The target is an SCO family protein from Thalassolituus.

Target sequence: MLKGWLILTLLLLSACDNSPTAGNQFSPLPQTRAEAEQLRQLSLKTTAGERHLSDFDNQLLLLFFGFSHCPDICPTTLMNVSKALQQLPAETIRQVQPLFITVDPERDSIDELRPYTRHFHTAIIGVQPDAEQLQQLTKFFGIYYRKVVQEGALEYSMDHSAQLLLSSSYGQMLGVLDPHMPADELAQWIQGAVARLHD

Starting binder sequence: QKLSKEEAKQLVYEFVKKSNKLAAEAEDQPKEKIEEIKEQLKKEFLKTAEEIKKGMTPEEAKDILMMLGSYDYNTNRFLDYQENQ

Predicted structure:
Amino acid sequence: MLKGWLILTLLLLSACDNSPTAGNQFSPLPQTRAEAEQLRQLSLKTTAGERHLSDFDNQLLLLFFGFSHCPDICPTTLMNVSKALQQLPAETIRQVQPLFITVDPERDSIDELRPYTRHFHTAIIGVQPDAEQLQQLTKFFGIYYRKVVQEGALEYSMDHSAQLLLSSSYGQMLGVLDPHMPADELAQWIQGAVARLHD
Amino acid sequence: QKLSKEEAKQLVYEFVKKSNKLAAEAEDQPKEKIEEIKEQLKKEFLKTAEEIKKGMTPEEAKDILMMLGSYDYNTNRFLDYQENQ
């Protein structure tokens, strides 16, 4: 019974715009089997065609929520992911599915995501949820995002949680990683999470 | 006393480093140790949140506190999974 209350306390102190395209309130849903099943059945547009999270039931998901117009943290994180993947044995890589999920689906079409993710590593699948799917994914995985319109700026930006998540397709949280983590440490976490997934 | 957005983000990343160390300490540990780790995480979270709230208006701090909360939430989910193994 000693769980979750820190998040609840923080959320009760904040109020935000509820528009799906403007961001979310960071009001994560409890992870139940029923909610995981609903999420796993979403038909997601990806750079590998339409996919469901249930297509990855035998793999460790390496999730990163970002957007292609991100100037620094997203490309740095994806480069570290690429370096970590290059250190793994082939049999381990086959058990890992990196997903780059855009929080900016209005600008990040599949045609934009495909060259972007491929630049870092061919195993990375780019995911373009629609606005409702983005809300469902971010609430389930505990990700915050918000569109930021800066005074005098020509284009908007996105504030978002830049976590690397190691998860099963049912949302079992097998790792929560620093986006600045060195690639060798990231590779160690991935190997450990693959082992934990199959225990 | 007053924090820029960039300084507040640095406080979040300092928390993230601490949370990753605490999460690593939880691997293969008994429930009592994991509960101790959760208490340490709670103290670090509250300390960081209070520093941000002291240095910024509520409107300025909103997005930063939401990002901090996202990391805390997922780290606790990891610790809960480890505890229930």

Every structure here, and every gain, loss or tie, is a computed estimate rather than a measurement.

## Candidate 1: Positions 74 and 78

N74->I/F78->H changes two residues on the binder's third helix. N74 hydrogen-bonds to target Q163 and the backbone of F141 and G142, while F78 rests against target M173, L174, G175 and W189.

The result is a large predicted loss, with no reliable binding pose. Isoleucine cannot make asparagine's side-chain hydrogen bonds, and histidine is polar for such a greasy patch, so either could be responsible.

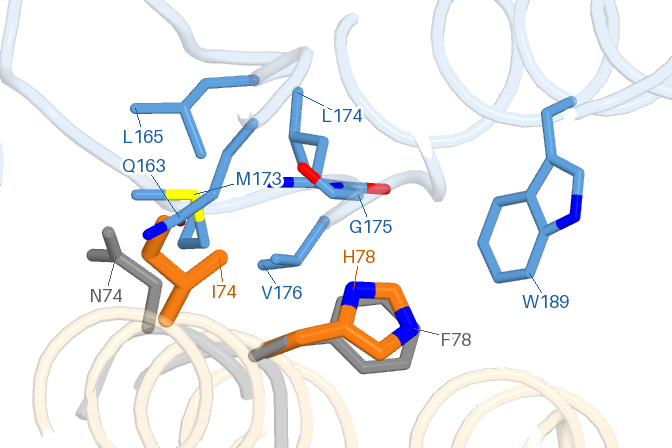
N74->I/F78->H overlaid on the parent's pose, with old side chains gray, new ones orange and target residues, including Q163, M173 and W189, blue. Only one of the repeated predictions is pictured each time, with dashes for its possible hydrogen bonds; only those that persist from model to model count as bonds in the text.

## Candidate 2: Position 46

L46->M alters a second-helix residue with no consistent target contact. The prediction is essentially unchanged. Methionine makes no steady contact either, which probably explains the tie, and the starting design remains the parent.

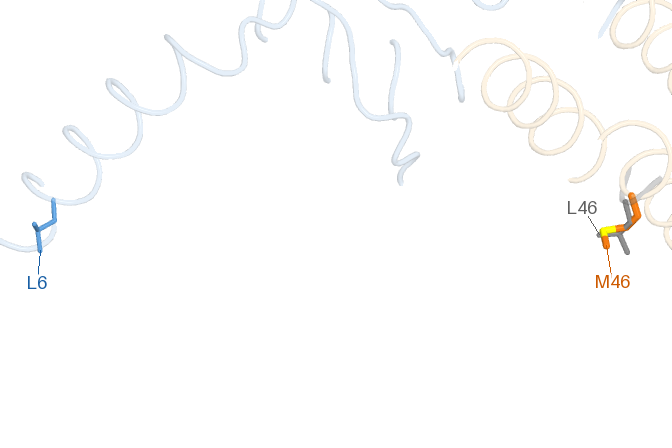
L46->M with target L6.

## Candidate 3: Position 82

Q82->D replaces a glutamine near the end of the third helix that only grazes target R196.

It brings a large predicted loss, and the model cannot place the binder with confidence. So faint a contact does not explain this, though aspartate may destabilize the helix end.

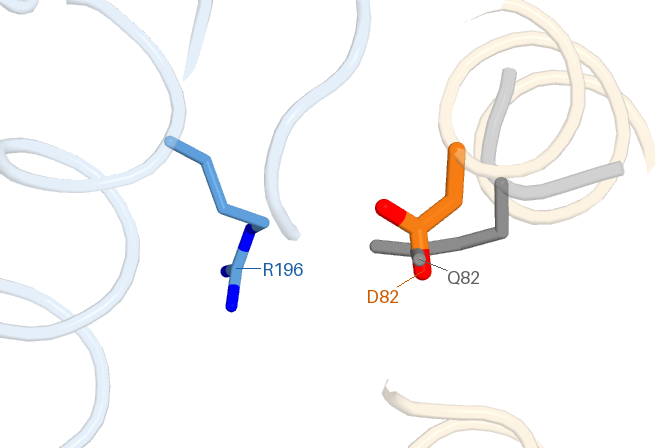
Q82->D overlaid on the parent's pose, with target R196.

## Candidate 4: Positions 24 and 63

In A24->F/D63->E, the first-helix alanine just brushes target W189. The third-helix aspartate hydrogen-bonds to target Y144 and forms a salt bridge with R146, close to the like-charged D159.

The predicted loss is large, again without a dependable pose. Phenylalanine may crowd W189, or the longer glutamate may misplace its charge; the pair cannot tell us which.

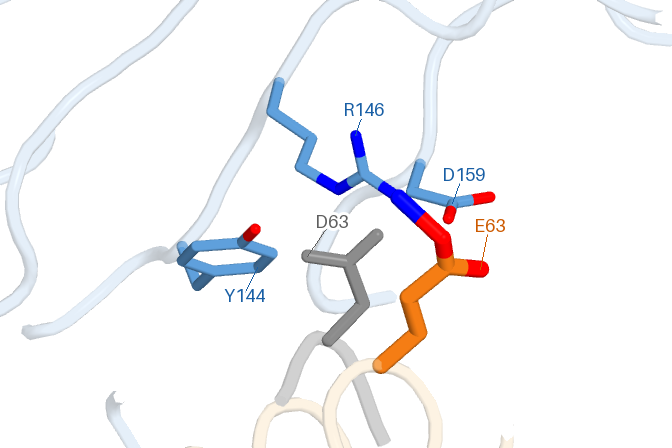
D63->E with target Y144, R146 and D159.

## Candidate 5: Position 62

K62->R swaps a third-helix lysine that barely reaches target A15. The predicted effect is neutral, and the parent stays.

Arginine lies against target C16 and D17, and other binder residues pick up leucines near the target's N-terminus. Those contacts may be offset by its positive charge sitting near target R146, and by binder N74 losing its bond to G142.

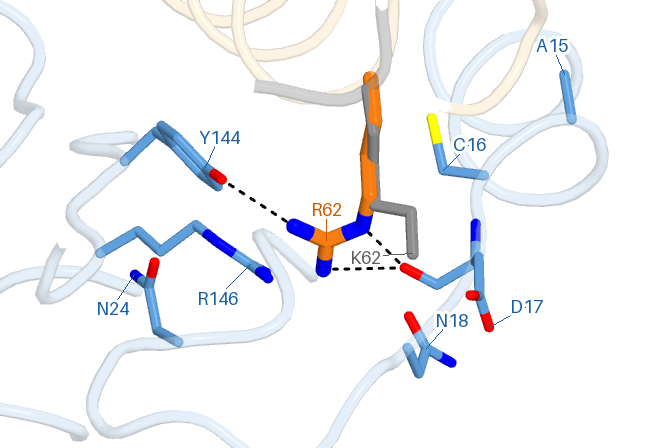
K62->R with target C16, D17 and R146.

## Candidate 6: Position 65

L65->I changes a third-helix leucine that has no lasting hold on the target. Neither a gain nor a loss is predicted. Isoleucine also stays off the interface, and its similar size and greasiness probably make it an even trade.

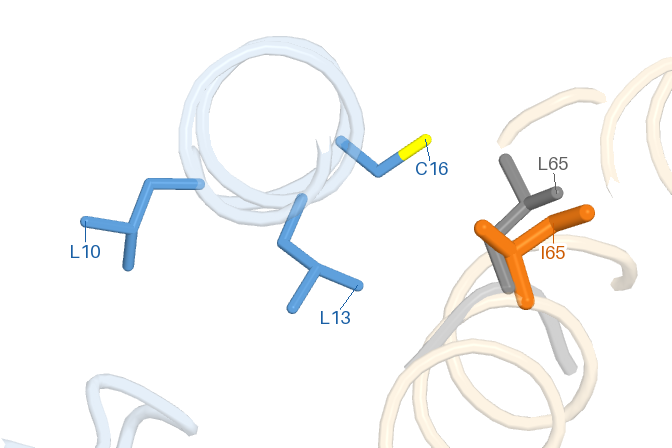
L65->I with target L10, L13 and C16.

## Candidate 7: Positions 24 and 66

A24->H/M66->E revisits the alanine beside target W189 and replaces a third-helix methionine that leans on target Q25, F26 and Y144.

This is a predicted loss. H24 packs against W189 and E66 still meets F26 and Y144, but the binder shifts: its M67 leaves target H160, and its S70 loses a bond to G142. A charge between aromatic rings may be unfavorable, though the histidine could also be driving the shift.

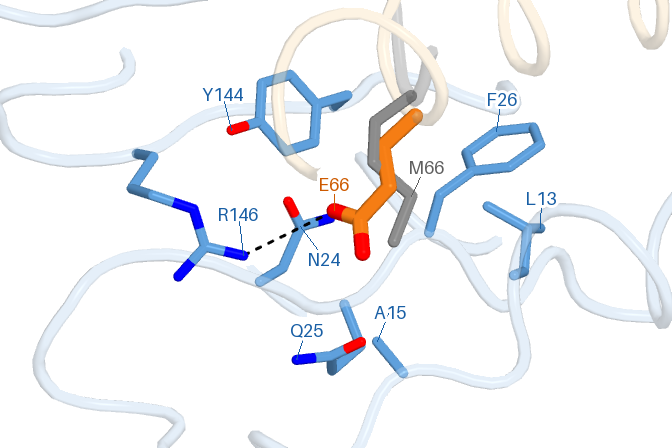
M66->E with target Q25, F26 and Y144.

## Candidate 8: Positions 69 and 82

G69->F/Q82->D alters a third-helix glycine that skims target F26, along with the glutamine near R196.

A large predicted loss follows, with no trustworthy pose. Q82->D did as much alone, so we learn little about phenylalanine at 69.

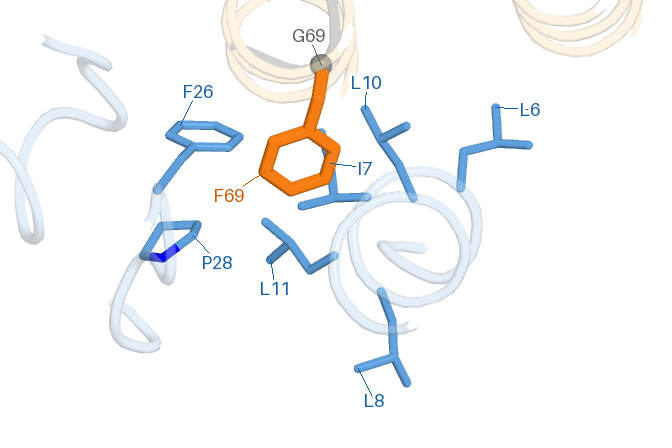
G69->F overlaid on the parent's pose, with target L11, F26 and P28.

## Candidate 9: Positions 16 and 20

V16->L/N20->Q lengthens two side chains on one face of the first helix. V16 touches target D178, and N20 hydrogen-bonds to the backbone of target V176 and D178.

The pair gives a large predicted gain and becomes the parent. L16 reaches target Q163, while Q20 lies along L177, D178 and M181. Binder S70 and N74 give up side-chain hydrogen bonds to Q163, but F78 adds contact with target V176. The extra reach probably fills the interface better, although neither substitution can claim the credit alone.

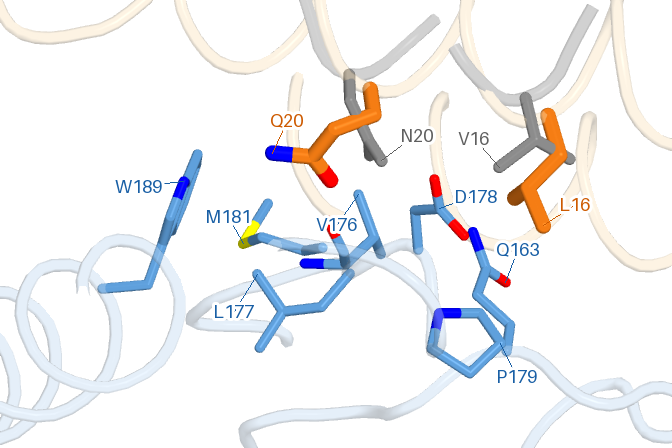
V16->L/N20->Q with target Q163, L177, D178 and M181.

## Candidate 10: Positions 42 and 63

K42->R/D63->N combines a second-helix lysine that makes no steady contact with the aspartate that pairs with target R146.

The new parent suffers a large predicted loss. R42 remains off the interface. N63 keeps the hydrogen bond to target Y144, but the salt bridge disappears and the pose moves. The missing charge is the likelier cause, though it is not tested alone.

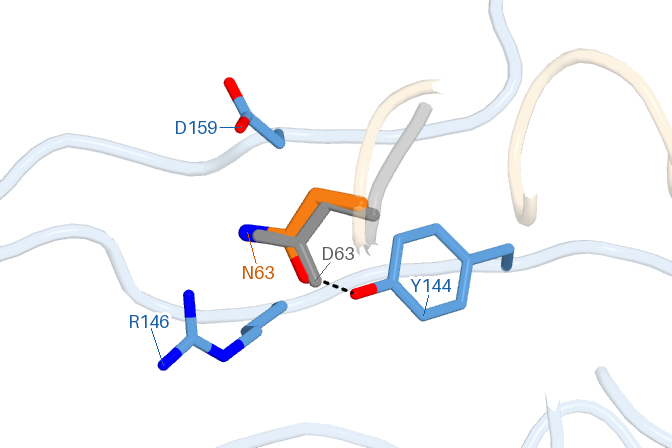
D63->N with target Y144, R146 and D159.

## Candidate 11: Position 16

L16->Q replaces the recently added leucine, which sits against target Q163.

The outcome is a predicted loss, even though binder N74 regains its hydrogen bond to Q163. Q16 only brushes that residue and its surroundings, including target L177 and D178. The site appears to prefer snug nonpolar packing to an unpaired amide.

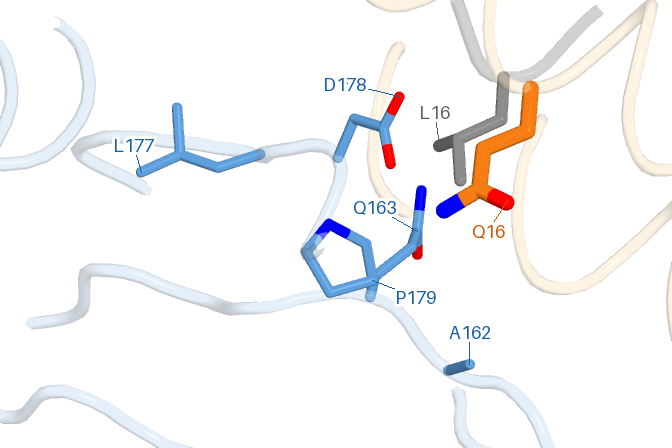
L16->Q with target A162, Q163, L177, D178 and P179.

## Candidate 12: Position 71

Y71->A trims a third-helix tyrosine that packs against target S161 and Q163 and hydrogen-bonds to the backbone of A162.

This yields a predicted gain and is carried forward. Alanine hardly touches Q163, but on the first helix, binder Y13 now reaches target I73 and P179, and K17 meets D178. Removing the ring may let that helix settle closer, outweighing the contacts given up.

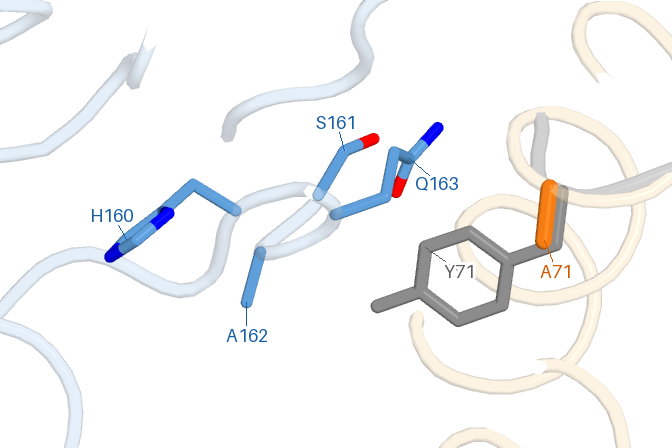
Y71->A with target S161, A162 and Q163.

## Candidate 13: Positions 23 and 75

A23->Q/T75->V changes a first-helix alanine without steady contacts and a third-helix threonine that grazes target V176.

Another predicted gain makes this the parent. Q23 hydrogen-bonds to the backbone of V176 and packs against it and target W189. V75 also rests on V176, and binder E27 forms a salt bridge with target R196. Pairing the backbone with an amide while covering the valine with a nonpolar neighbor plausibly helps, but the two contributions cannot be separated.

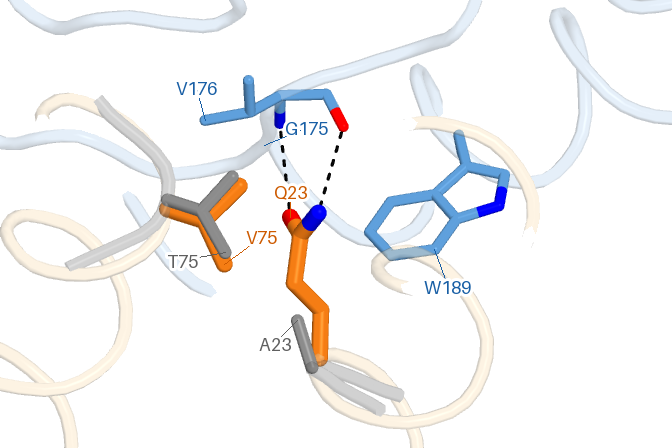
A23->Q/T75->V with target G175, V176 and W189.

## Candidate 14: Positions 17 and 65

K17->Y/L65->F puts aromatic rings at two peripheral sites. In this parent, K17 lightly touches target D178, and L65 just reaches target L11.

The predicted loss is large, and no convincing pose emerges. Added bulk or the missing charge near D178 could matter, but such slight contacts leave the cause open.

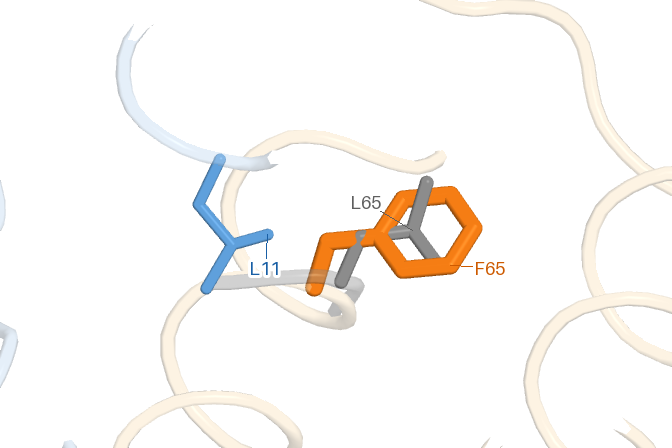
L65->F overlaid on the parent's pose, with target L11.

## Candidate 15: Positions 13 and 71

Y13->E/A71->T replaces the tyrosine covering target I73, P179 and H180, and the alanine that skirts target Q163 and V176.

Together they produce a predicted loss. E13 hydrogen-bonds to H180, but gives up the ring's packing and brings a negative charge near target D178. T71 scarcely touches Q163, and binder S70 loses its backbone bond to that residue. Charge repulsion and lost packing are likely culprits, though threonine may contribute.

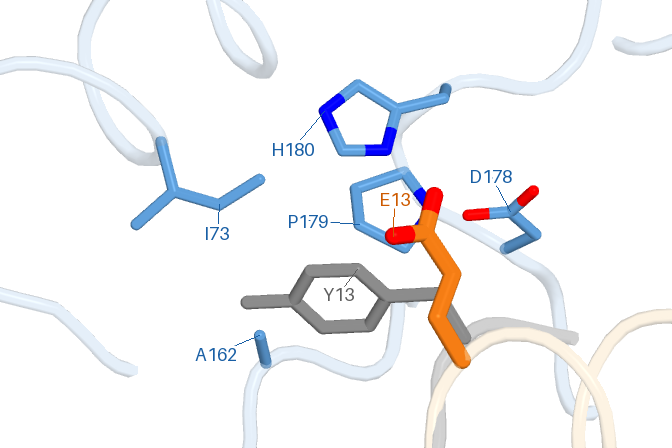
Y13->E with target I73, D178, P179 and H180.

## What the target wants

The best design is candidate 13, a large predicted gain over the start with a confidently modelled interface. It carries V16->L/N20->Q/A23->Q/Y71->A/T75->V.

Final binder sequence: QKLSKEEAKQLVYEFLKKSQKLQAEAEDQPKEKIEEIKEQLKKEFLKTAEEIKKGMTPEEAKDILMMLGSADYNVNRFLDYQENQ

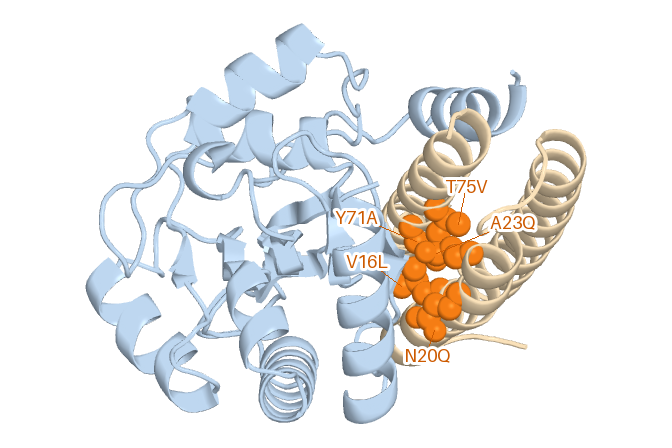
The final complex, with the target pale blue, the binder pale orange and side chains that differ from the start as orange spheres.

The predictions favor a binder whose first and third helices share the interface. On the first, they favor tyrosine at 13 over target P179 and H180, and nonpolar leucine at 16 against Q163. Glutamines at 20 and 23, each introduced as part of a pair, reach the target backbone at D178 and V176.

On the third helix, the favored design keeps aspartate at 63 for target R146 and Y144, and polar S70, N74 and R77 to hydrogen-bond with the backbone from F140 to G142. Nonpolar M66, V75 and F78 cover target F26, V176 and M173 respectively, while small alanine is preferred to tyrosine at 71.

The clearest substitutions to avoid are glutamine at 16 and aspartate at 82, each a predicted loss on its own. Paired substitutions also caution against acids at 13 or 66, replacing D63, N74 or F78, and aromatic rings at 17, 24 or 65. Conservative swaps at 46, 62 and 65 bring no predicted benefit.